Stepwise redesign of a minibinder against a DUF6630 domain-containing protein

The target is a DUF6630 domain-containing protein from Propionibacteriaceae.

Target sequence: MADEEESWCTWTELVTDNAEARSAVRQSVDDPQGFFTAHEDELAGGRGIEDVEELTDVIAVVEALREAGELAYFDWNEPADEVVGKLARLPRVAQSGVDLEPLADSEDALEEVAAQVNELLRPTGVVIVVLDEDSDAFPLVAIPVDRADRVVALGQRLGSDVRVP
Starting minibinder: MKEKLTQKELIEKVVDKVYELYYYEDSGKATDEEFEEFRKEIRKLMRKIDKKKRKELLKLLFKYKKSEDYEKDYKILKKEIQ

A model of the two together, with the target as the first chain:
Amino acid sequence: MADEEESWCTWTELVTDNAEARSAVRQSVDDPQGFFTAHEDELAGGRGIEDVEELTDVIAVVEALREAGELAYFDWNEPADEVVGKLARLPRVAQSGVDLEPLADSEDALEEVAAQVNELLRPTGVVIVVLDEDSDAFPLVAIPVDRADRVVALGQRLGSDVRVP
Amino acid sequence: MKEKLTQKELIEKVVDKVYELYYYEDSGKATDEEFEEFRKEIRKLMRKIDKKKRKELLKLLFKYKKSEDYEKDYKILKKEIQ
């Protein structure tokens, strides 16, 4: 019970209601090899994670959320028009009705672009959060702003640099 | 079991791979699969670099992003990561 409250499963429940994402994160906690096997094409083929020994808890959460459409995954070098396009398709961002096109030709670094997206989202009660996987990738999720402090604090207690850009 | 590179060696390999990728982008010869292989290799190396050094490296790489004279920028960058 206390272990469940301090887990990536609890973190994921703060971030999404998506049943497939929650189930995949549970699998990554309970059966990391099963998770690795089920996601091997993306983990090995896309991210260069060649076996379960290289799979960290946070990378598994990133993949679970990405596959469920709840996380936008970027290379550090991705152009802003691709970034705003993917962010606009996240369910909470799409539902906000905010137009991100003013940022599409930005030449700023991705973390600055994400912070600018958060300025546009401010009236909506939605905020973008970085789920840092300790790589050159830049994984982003959209959450209700009133959960942001809990999401950040729990992520950091779990060992990852979860932050609002 | 695992090759143990120093942090400096890892950073140097990332810079080399990034500028190889830029060369292939300019040449017009690379397939999408080849670009993905370069990005995958860069990601593997970046995961082994300490967090603070990785953040510093990314800022440095961004500073020189997509210069018209990438060979000159590569030489300057190699000196800066010493």

Every structure below, and every call on whether a mutation strengthened, weakened or preserved binding, was computed, not measured.

1. The first candidate put K40->Y + I42->L on helix 2 of the binder and K51->N + F62->L on helix 3. What the four produced, where the target is concerned, was weaker predicted binding, so the starting design remained the parent. In the parent, the binder's K51 packed on target D161 and formed a salt bridge with it; N51 only grazed target D134. Y40 did find new partners, hydrogen bonding to target E50 and to the backbone of A44. Losing a positive charge beside an acid may have outweighed that, but four mutations moved together and none can be singled out.

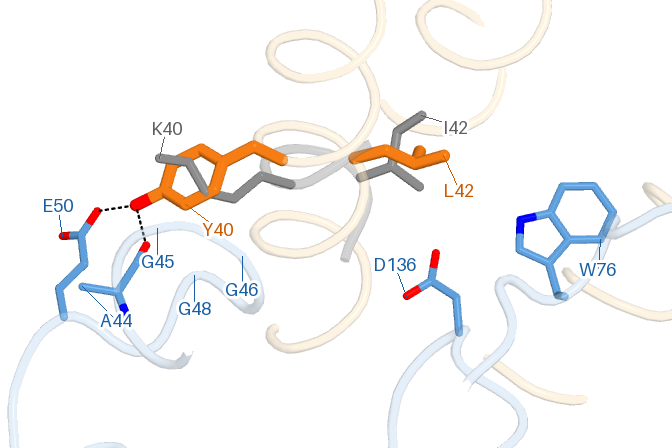
Close-up of K40->Y and I42->L with target residues A44, G45, G46, G48, E50, W76 and D136; the old side chains are gray, the new ones orange and the target's residues blue. Only one of the repeated predictions is pictured each time, with dashes for its possible hydrogen bonds; the description keeps to bonds found in a majority of the models.

2. Next came R39->H + K44->A on helix 2 and R54->E + K65->N on helix 3, again on the starting design. This variant's predicted affinity for the target decreased by a wide margin, and the parent was kept. In the parent, the binder's R54 packed on target D134 and S135 and made a salt bridge with D134, while K65 hydrogen bonded to N77. The model could not settle on a reliable pose for the variant, so there are no new contacts to read. A plausible contributor is R54->E, which would set a negative charge near an aspartate, though the other three changes may matter as well.

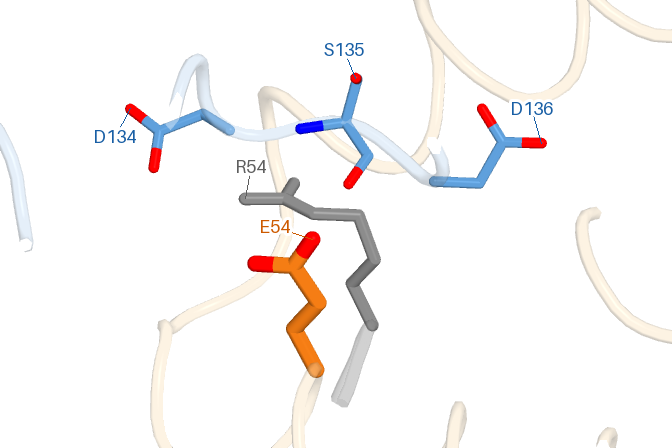
Close-up of R54->E with target residues D134, S135 and D136.

3. A single mutation followed, M46->S on helix 2 of the binder. With it in place, the parent was predicted to be outperformed as a binder of the target, by a clear step, so M46->S was carried forward. The methionine had packed on target D136. The serine packed on both S135 and D136, and hydrogen bonded to D136 and its backbone. The likely reason is polarity: a hydroxyl can hydrogen bond with an aspartate, and a methionine's greasy chain is poorly matched to one. The binder's K65 lost its hydrogen bond to N77 along the way, evidently at a tolerable price.

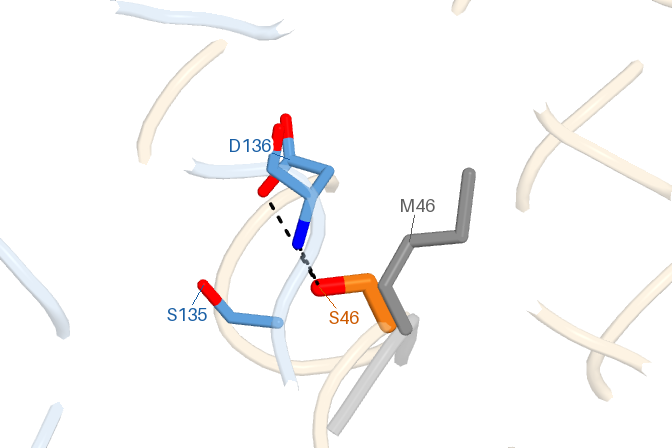
Close-up of M46->S with target residues S135 and D136.

4. R54->H, on helix 3, was tried alone on the new parent. Given this mutation, the model expected binding that was greatly diminished, and the parent stayed. R54 had packed on target D134 and S135 with a salt bridge to D134. H54 packed on S135 and D136 instead, and the salt bridge was gone. Histidine is shorter than arginine and mostly uncharged at neutral pH, which probably explains much of the loss. The damage also spread: the binder's R43 lost its hydrogen bond to Y73 and its packing on Y73 and D136, gaining only a hydrogen bond to the backbone of G46.

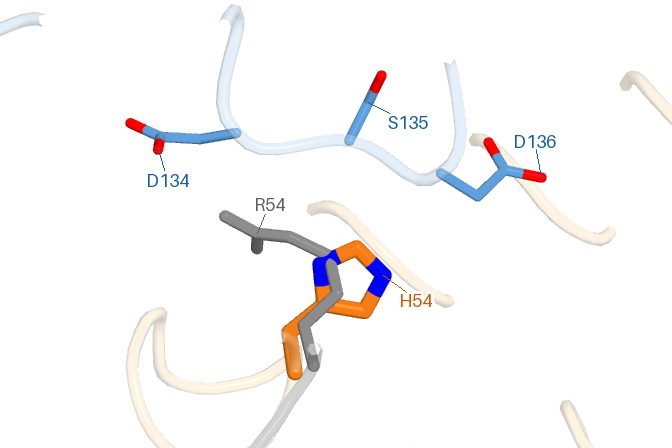
Close-up of R54->H with target residues D134, S135 and D136.

5. This candidate combined E36->A on helix 2, F62->H + K66->L on helix 3 and Y70->K on helix 4. Predicted binding to the target moved upward, clearly, and all four mutations were carried into the new parent. F62 had packed on target W76, D108 and A109. H62 kept D108 and A109, and added hydrogen bonds to the backbone of E107 and A109. L66 packed on E107, as K66 had. Positions 36 and 70 had no steady target contact before or after. Elsewhere, the binder's V18 now packed on W76, Y22 hydrogen bonded to N77, and I42 packed on D136. Histidine's ability to hydrogen bond where phenylalanine cannot may have helped, but the four were never separated.

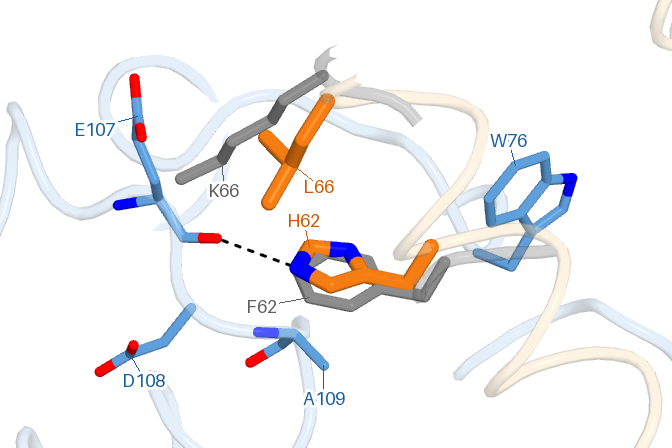
Close-up of F62->H and K66->L with target residues W76, E107, D108 and A109.

6. L66->V then trimmed the helix 3 residue of the binder that sat against target E107. What it produced, where the target is concerned, was weaker predicted binding, and the parent held. V66 still packed on E107, so the direct contact does not account for the drop. The differences lay nearby: the binder's Y22 lost its hydrogen bond to N77 and K65 no longer packed on W76. Valine is smaller than leucine, and the lost bulk may have loosened these neighbors.

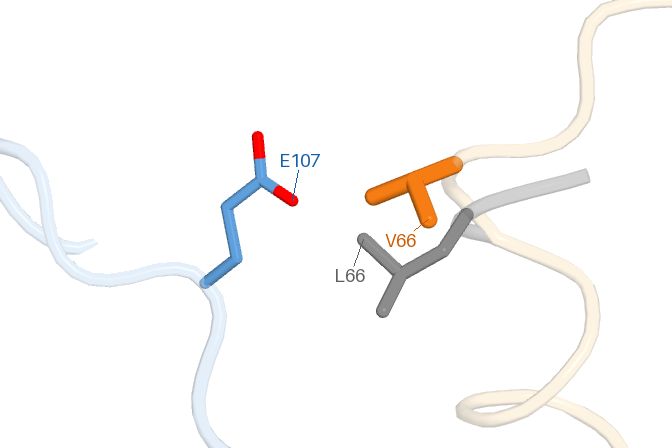
Close-up of L66->V with target residue E107.

7. Here the mutations were K40->E + K44->L + S46->M on helix 2 and R54->K on helix 3. The variant's predicted affinity for the target decreased heavily, so nothing was carried forward. E40 still packed on target R47 and G48, and hydrogen bonded to the backbone of G48. L44 had no steady contact, where K44 had packed on G48. M46 packed on S135 and D136 but lost both of the serine's hydrogen bonds. K54 kept the salt bridge with D134. The binder's R43 lost Y73 and came close to the target's R47, a like charge. The missing polar contacts at position 46 are one likely cost, with the shares of the four unknown.

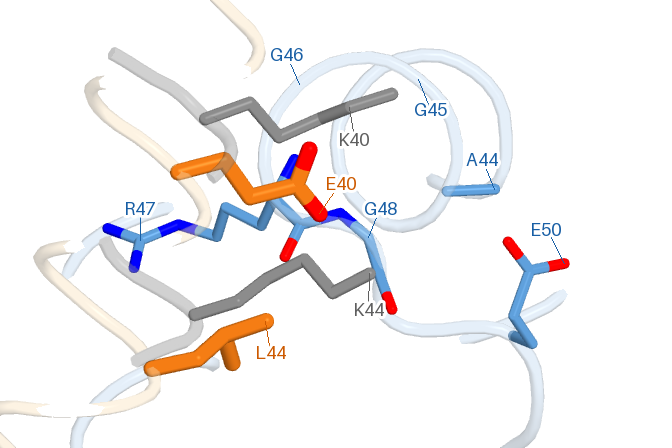
Close-up of K40->E and K44->L with target residues A44, G45, G46, R47, G48 and E50.

8. I42->W placed a large aromatic side chain on helix 2. With this mutation, the parent was predicted to remain the better binder of the target, and it was retained. I42 had packed on target D136; W42 packed on N77 instead. The binder's R39 lost its salt bridge with D75 and Y22 its hydrogen bond to N77, while R43 and R54 picked up hydrogen bonds to the backbones of G46 and D134. Tryptophan's size probably displaced contacts that isoleucine had allowed.

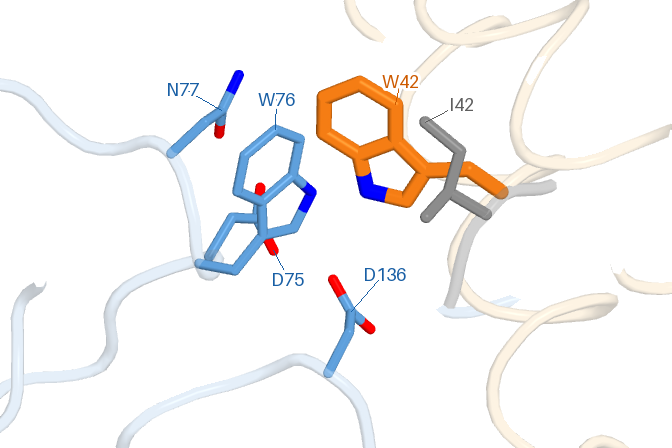
Close-up of I42->W with target residues D75, W76, N77 and D136.

9. This candidate carried K44->R on helix 2 with K51->E + L61->F + L66->Y on helix 3. Given these, the model expected binding that was far poorer, and the parent stayed. K51 had formed salt bridges with target D132, D134 and D161; E51 had no steady contact at all. F61 lost the packing on W76 that L61 had made, R44 only brushed the R47 to E50 stretch, and Y66 shifted from E107 to A109. Reversing the charge at position 51, amid three aspartates, is the most obvious suspect, though not an isolated one.

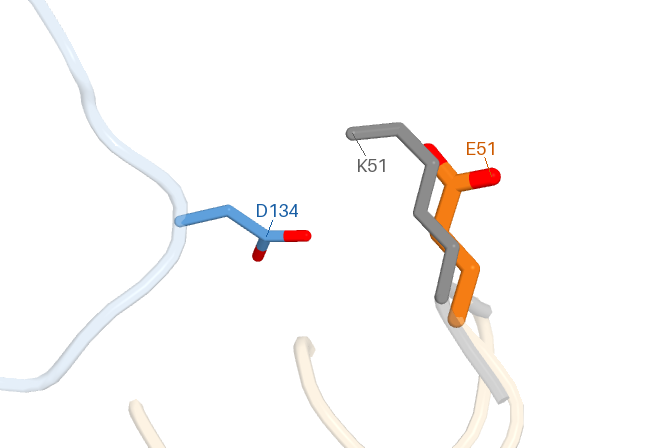
Close-up of K51->E with target residue D134, the old binder laid onto the new pose.

10. K65->A shortened a lysine on helix 3 of the binder. Predicted binding to the target moved in neither direction to speak of, and the parent was kept. K65 had packed on target W76 and N77 and hydrogen bonded to the backbone of N77. A65 kept only the packing on W76. The lysine's extra contacts therefore seem to have added little overall, perhaps because a long, flexible, charged chain gains little from a neutral partner.

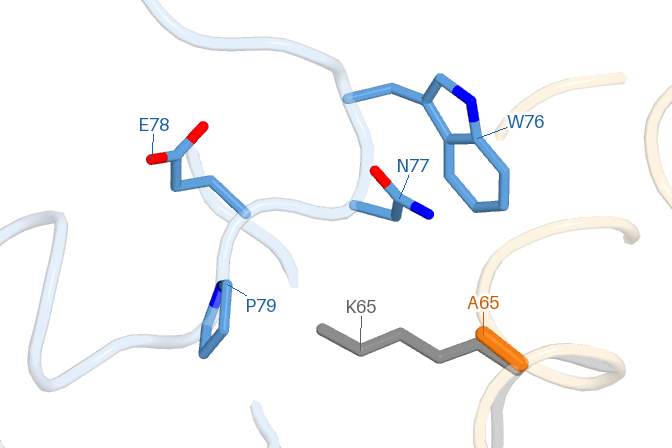
Close-up of K65->A with target residues W76, N77, E78 and P79.

11. I42->L returned to helix 2, this time as a lone mutation. What it produced, where the target is concerned, was weaker predicted binding, leaving the parent in place. I42 had packed on target D136, and L42 merely grazed it. The binder's K65 also came away from W76. The two side chains match in size and polarity, so the difference presumably lies in their shape; the contacts say no more than that.

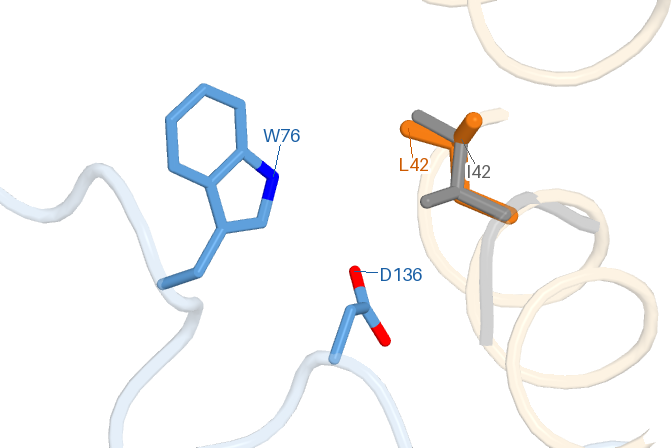
Close-up of I42->L with target residues W76 and D136.

12. R39->K + K40->E + R47->L on helix 2 came with K65->H on helix 3. The variant's predicted affinity for the target decreased severely, and the parent was unchanged. In the parent, the binder's R39 made a salt bridge with D75, K40 packed on G46, R47 and G48, and the binder's R47 hydrogen bonded to the backbone of target R47 and G48 while packing on I49 and S135. No trustworthy pose emerged for the variant, so its contacts cannot be compared. Leucine cannot replace the hydrogen bonds of R47, which may be part of the story.

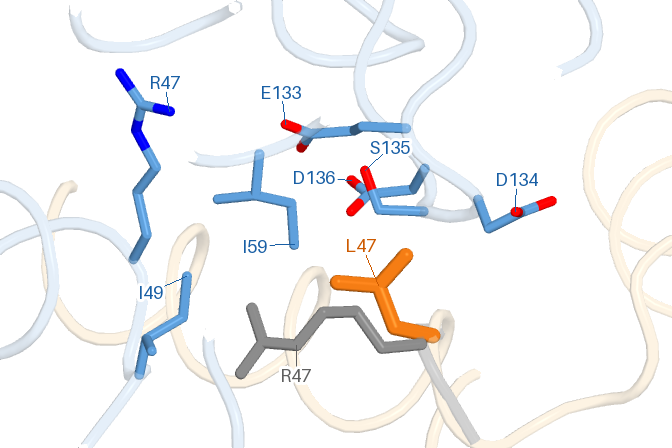
Close-up of R47->L with target residues R47, I49, I59, E133, D134, S135 and D136, the variant laid onto the earlier design's pose.

13. L21->P on helix 1, K40->H on helix 2 and R54->F + L66->F on helix 3 were tested together. With them in place, the parent was predicted to be much the better binder of the target, so it stayed. F54 packed on target D136, but the arginine's salt bridge with D134 was gone. H40 exchanged packing on G46, R47 and G48 for a hydrogen bond to the backbone of G45. F66 still packed on E107. P21 had no steady contact, and L21 had made only a slight one with N77. An uncharged aromatic at position 54 leaves D134 unanswered, a probable share of the loss.

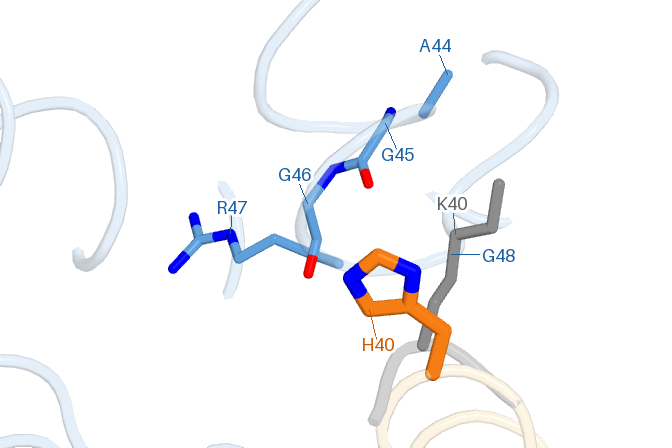
Close-up of K40->H with target residues A44, G45, G46, R47 and G48.

14. The next set was S46->I on helix 2 plus L58->R + L61->F + H62->V on helix 3. Given these, the model expected strongly diminished binding, and the parent carried on. I46 packed on target D136 without the serine's hydrogen bonds. R58 gained a salt bridge with D132 and a hydrogen bond to the backbone of S135, but gave up packing on W76 and sat near R163, a like charge. F61 still packed on W76. V62 kept A109 but lost the hydrogen bonds to the backbone of E107 and A109. Swapping polar side chains for greasy ones at 46 and 62 probably hurt, though the set cannot be untangled.

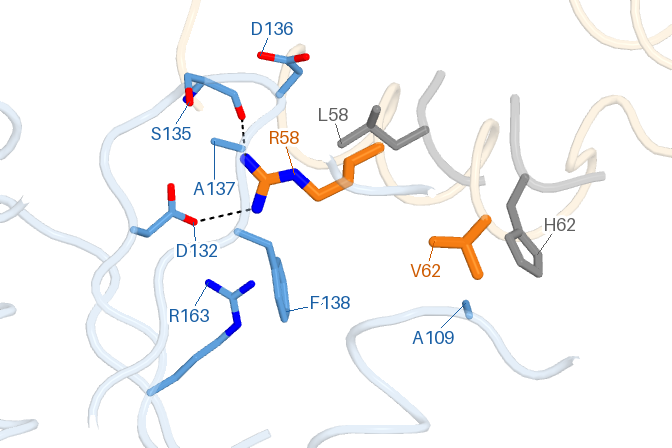
Close-up of L58->R and H62->V with target residues A109, D132, S135, D136, A137, F138 and R163.

15. R43->E reversed a charge on helix 2 of the binder. Predicted binding to the target moved downward, and the parent was retained. R43 had hydrogen bonded to target Y73, packed on Y73, D136 and A137, and formed salt bridges with D75 and D136. E43 turned to the target's R47 for a salt bridge, but lay near E133 and D136, which share its charge. That repulsion, along with the lost salt bridges, is a reasonable explanation.

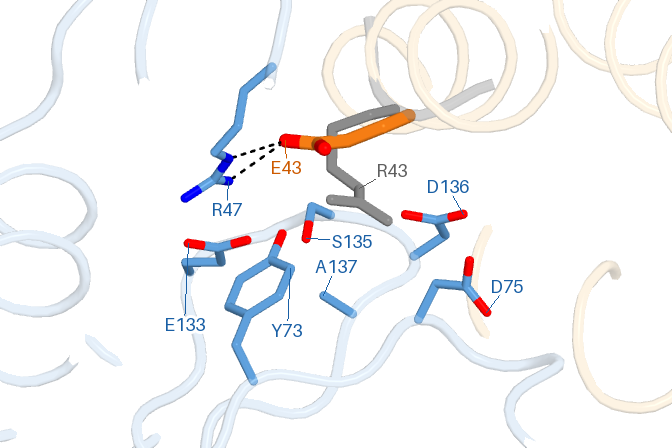
Close-up of R43->E with target residues R47, Y73, D75, E133, S135, D136 and A137.

16. K40->R exchanged one basic residue for another on helix 2. What it produced, where the target is concerned, was roughly unaltered predicted binding, and the parent was kept. K40 had packed on target G46, R47 and G48. R40 packed on G45, G46 and G48, and hydrogen bonded to the backbone of G45. With the charge the same and the glycine-rich stretch still covered, a near tie is unsurprising.

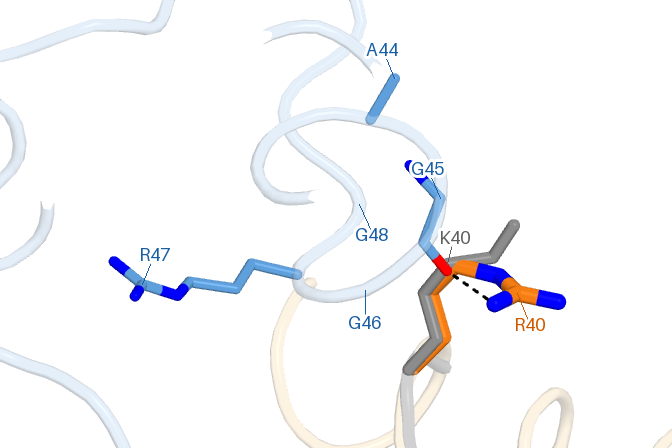
Close-up of K40->R with target residues A44, G45, G46, R47 and G48.

17. R47->P on helix 2 was joined by R54->G + L58->F + L66->V on helix 3. The variant's predicted affinity for the target decreased by a large amount, so the parent stood. P47 packed on target D134 and S135 but lost the arginine's hydrogen bonds to the backbone of R47 and G48. G54 had no steady contact, F58 packed on W76 and D136 just as L58 had, and V66 no longer reached E107. Glycine has no side chain with which to answer D134, a likely but unisolated factor.

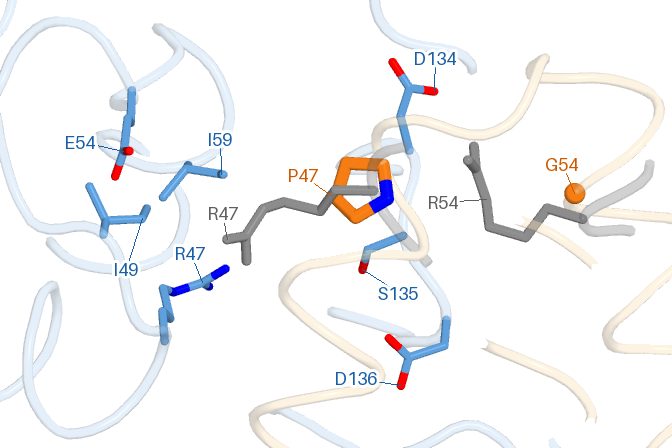
Close-up of R47->P and R54->G with target residues R47, I49, E54, I59, D134, S135 and D136.

The overall best was therefore the fifth candidate, which combined M46->S with E36->A, F62->H, K66->L and Y70->K. It was predicted to bind far better than the starting design.

Final sequence: MKEKLTQKELIEKVVDKVYELYYYEDSGKATDEEFAEFRKEIRKLSRKIDKKKRKELLKLLHKYKLSEDKEKDYKILKKEIQ

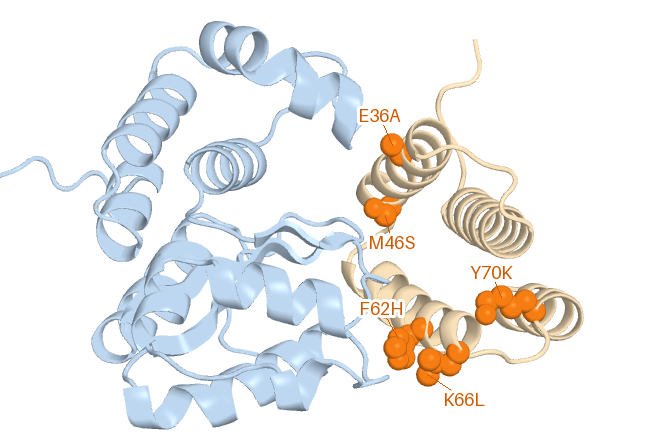
The whole final complex, with the target pale blue, the binder pale orange and the side chains that differ from the start shown as orange spheres.

What does this target want from a binder? The predictions favor basic side chains facing its acidic patches. Arginine at binder position 54, opposite target D134, has the strongest case: histidine alone was heavily penalized, and every set that replaced this arginine fared just as badly, even one with lysine. Arginine at 43, near D75 and D136, is also favored over glutamate. A positive charge at 51 looks sensible among D132, D134 and D161, but its replacements were only tried in groups, as were those of the binder's R47.

Position 46 favors a small polar residue: serine beat methionine directly beside S135 and D136. Position 42 favors isoleucine, since leucine and tryptophan each lost on their own. Leucine is preferred to valine at 66, beside E107. Leucines at 58 and 61 cover W76, and histidine at 62 reaches the backbone of E107 and A109, but the evidence for these three comes only from combined changes. Position 40 accepts lysine or arginine over the glycine-rich stretch, and 65 tolerates alanine.

What the predictions advise against is acidic side chains facing the aspartates, loss of the arginine at 54, and greasy replacements for the serine at 46, though that last warning, beyond methionine, rests on a grouped change.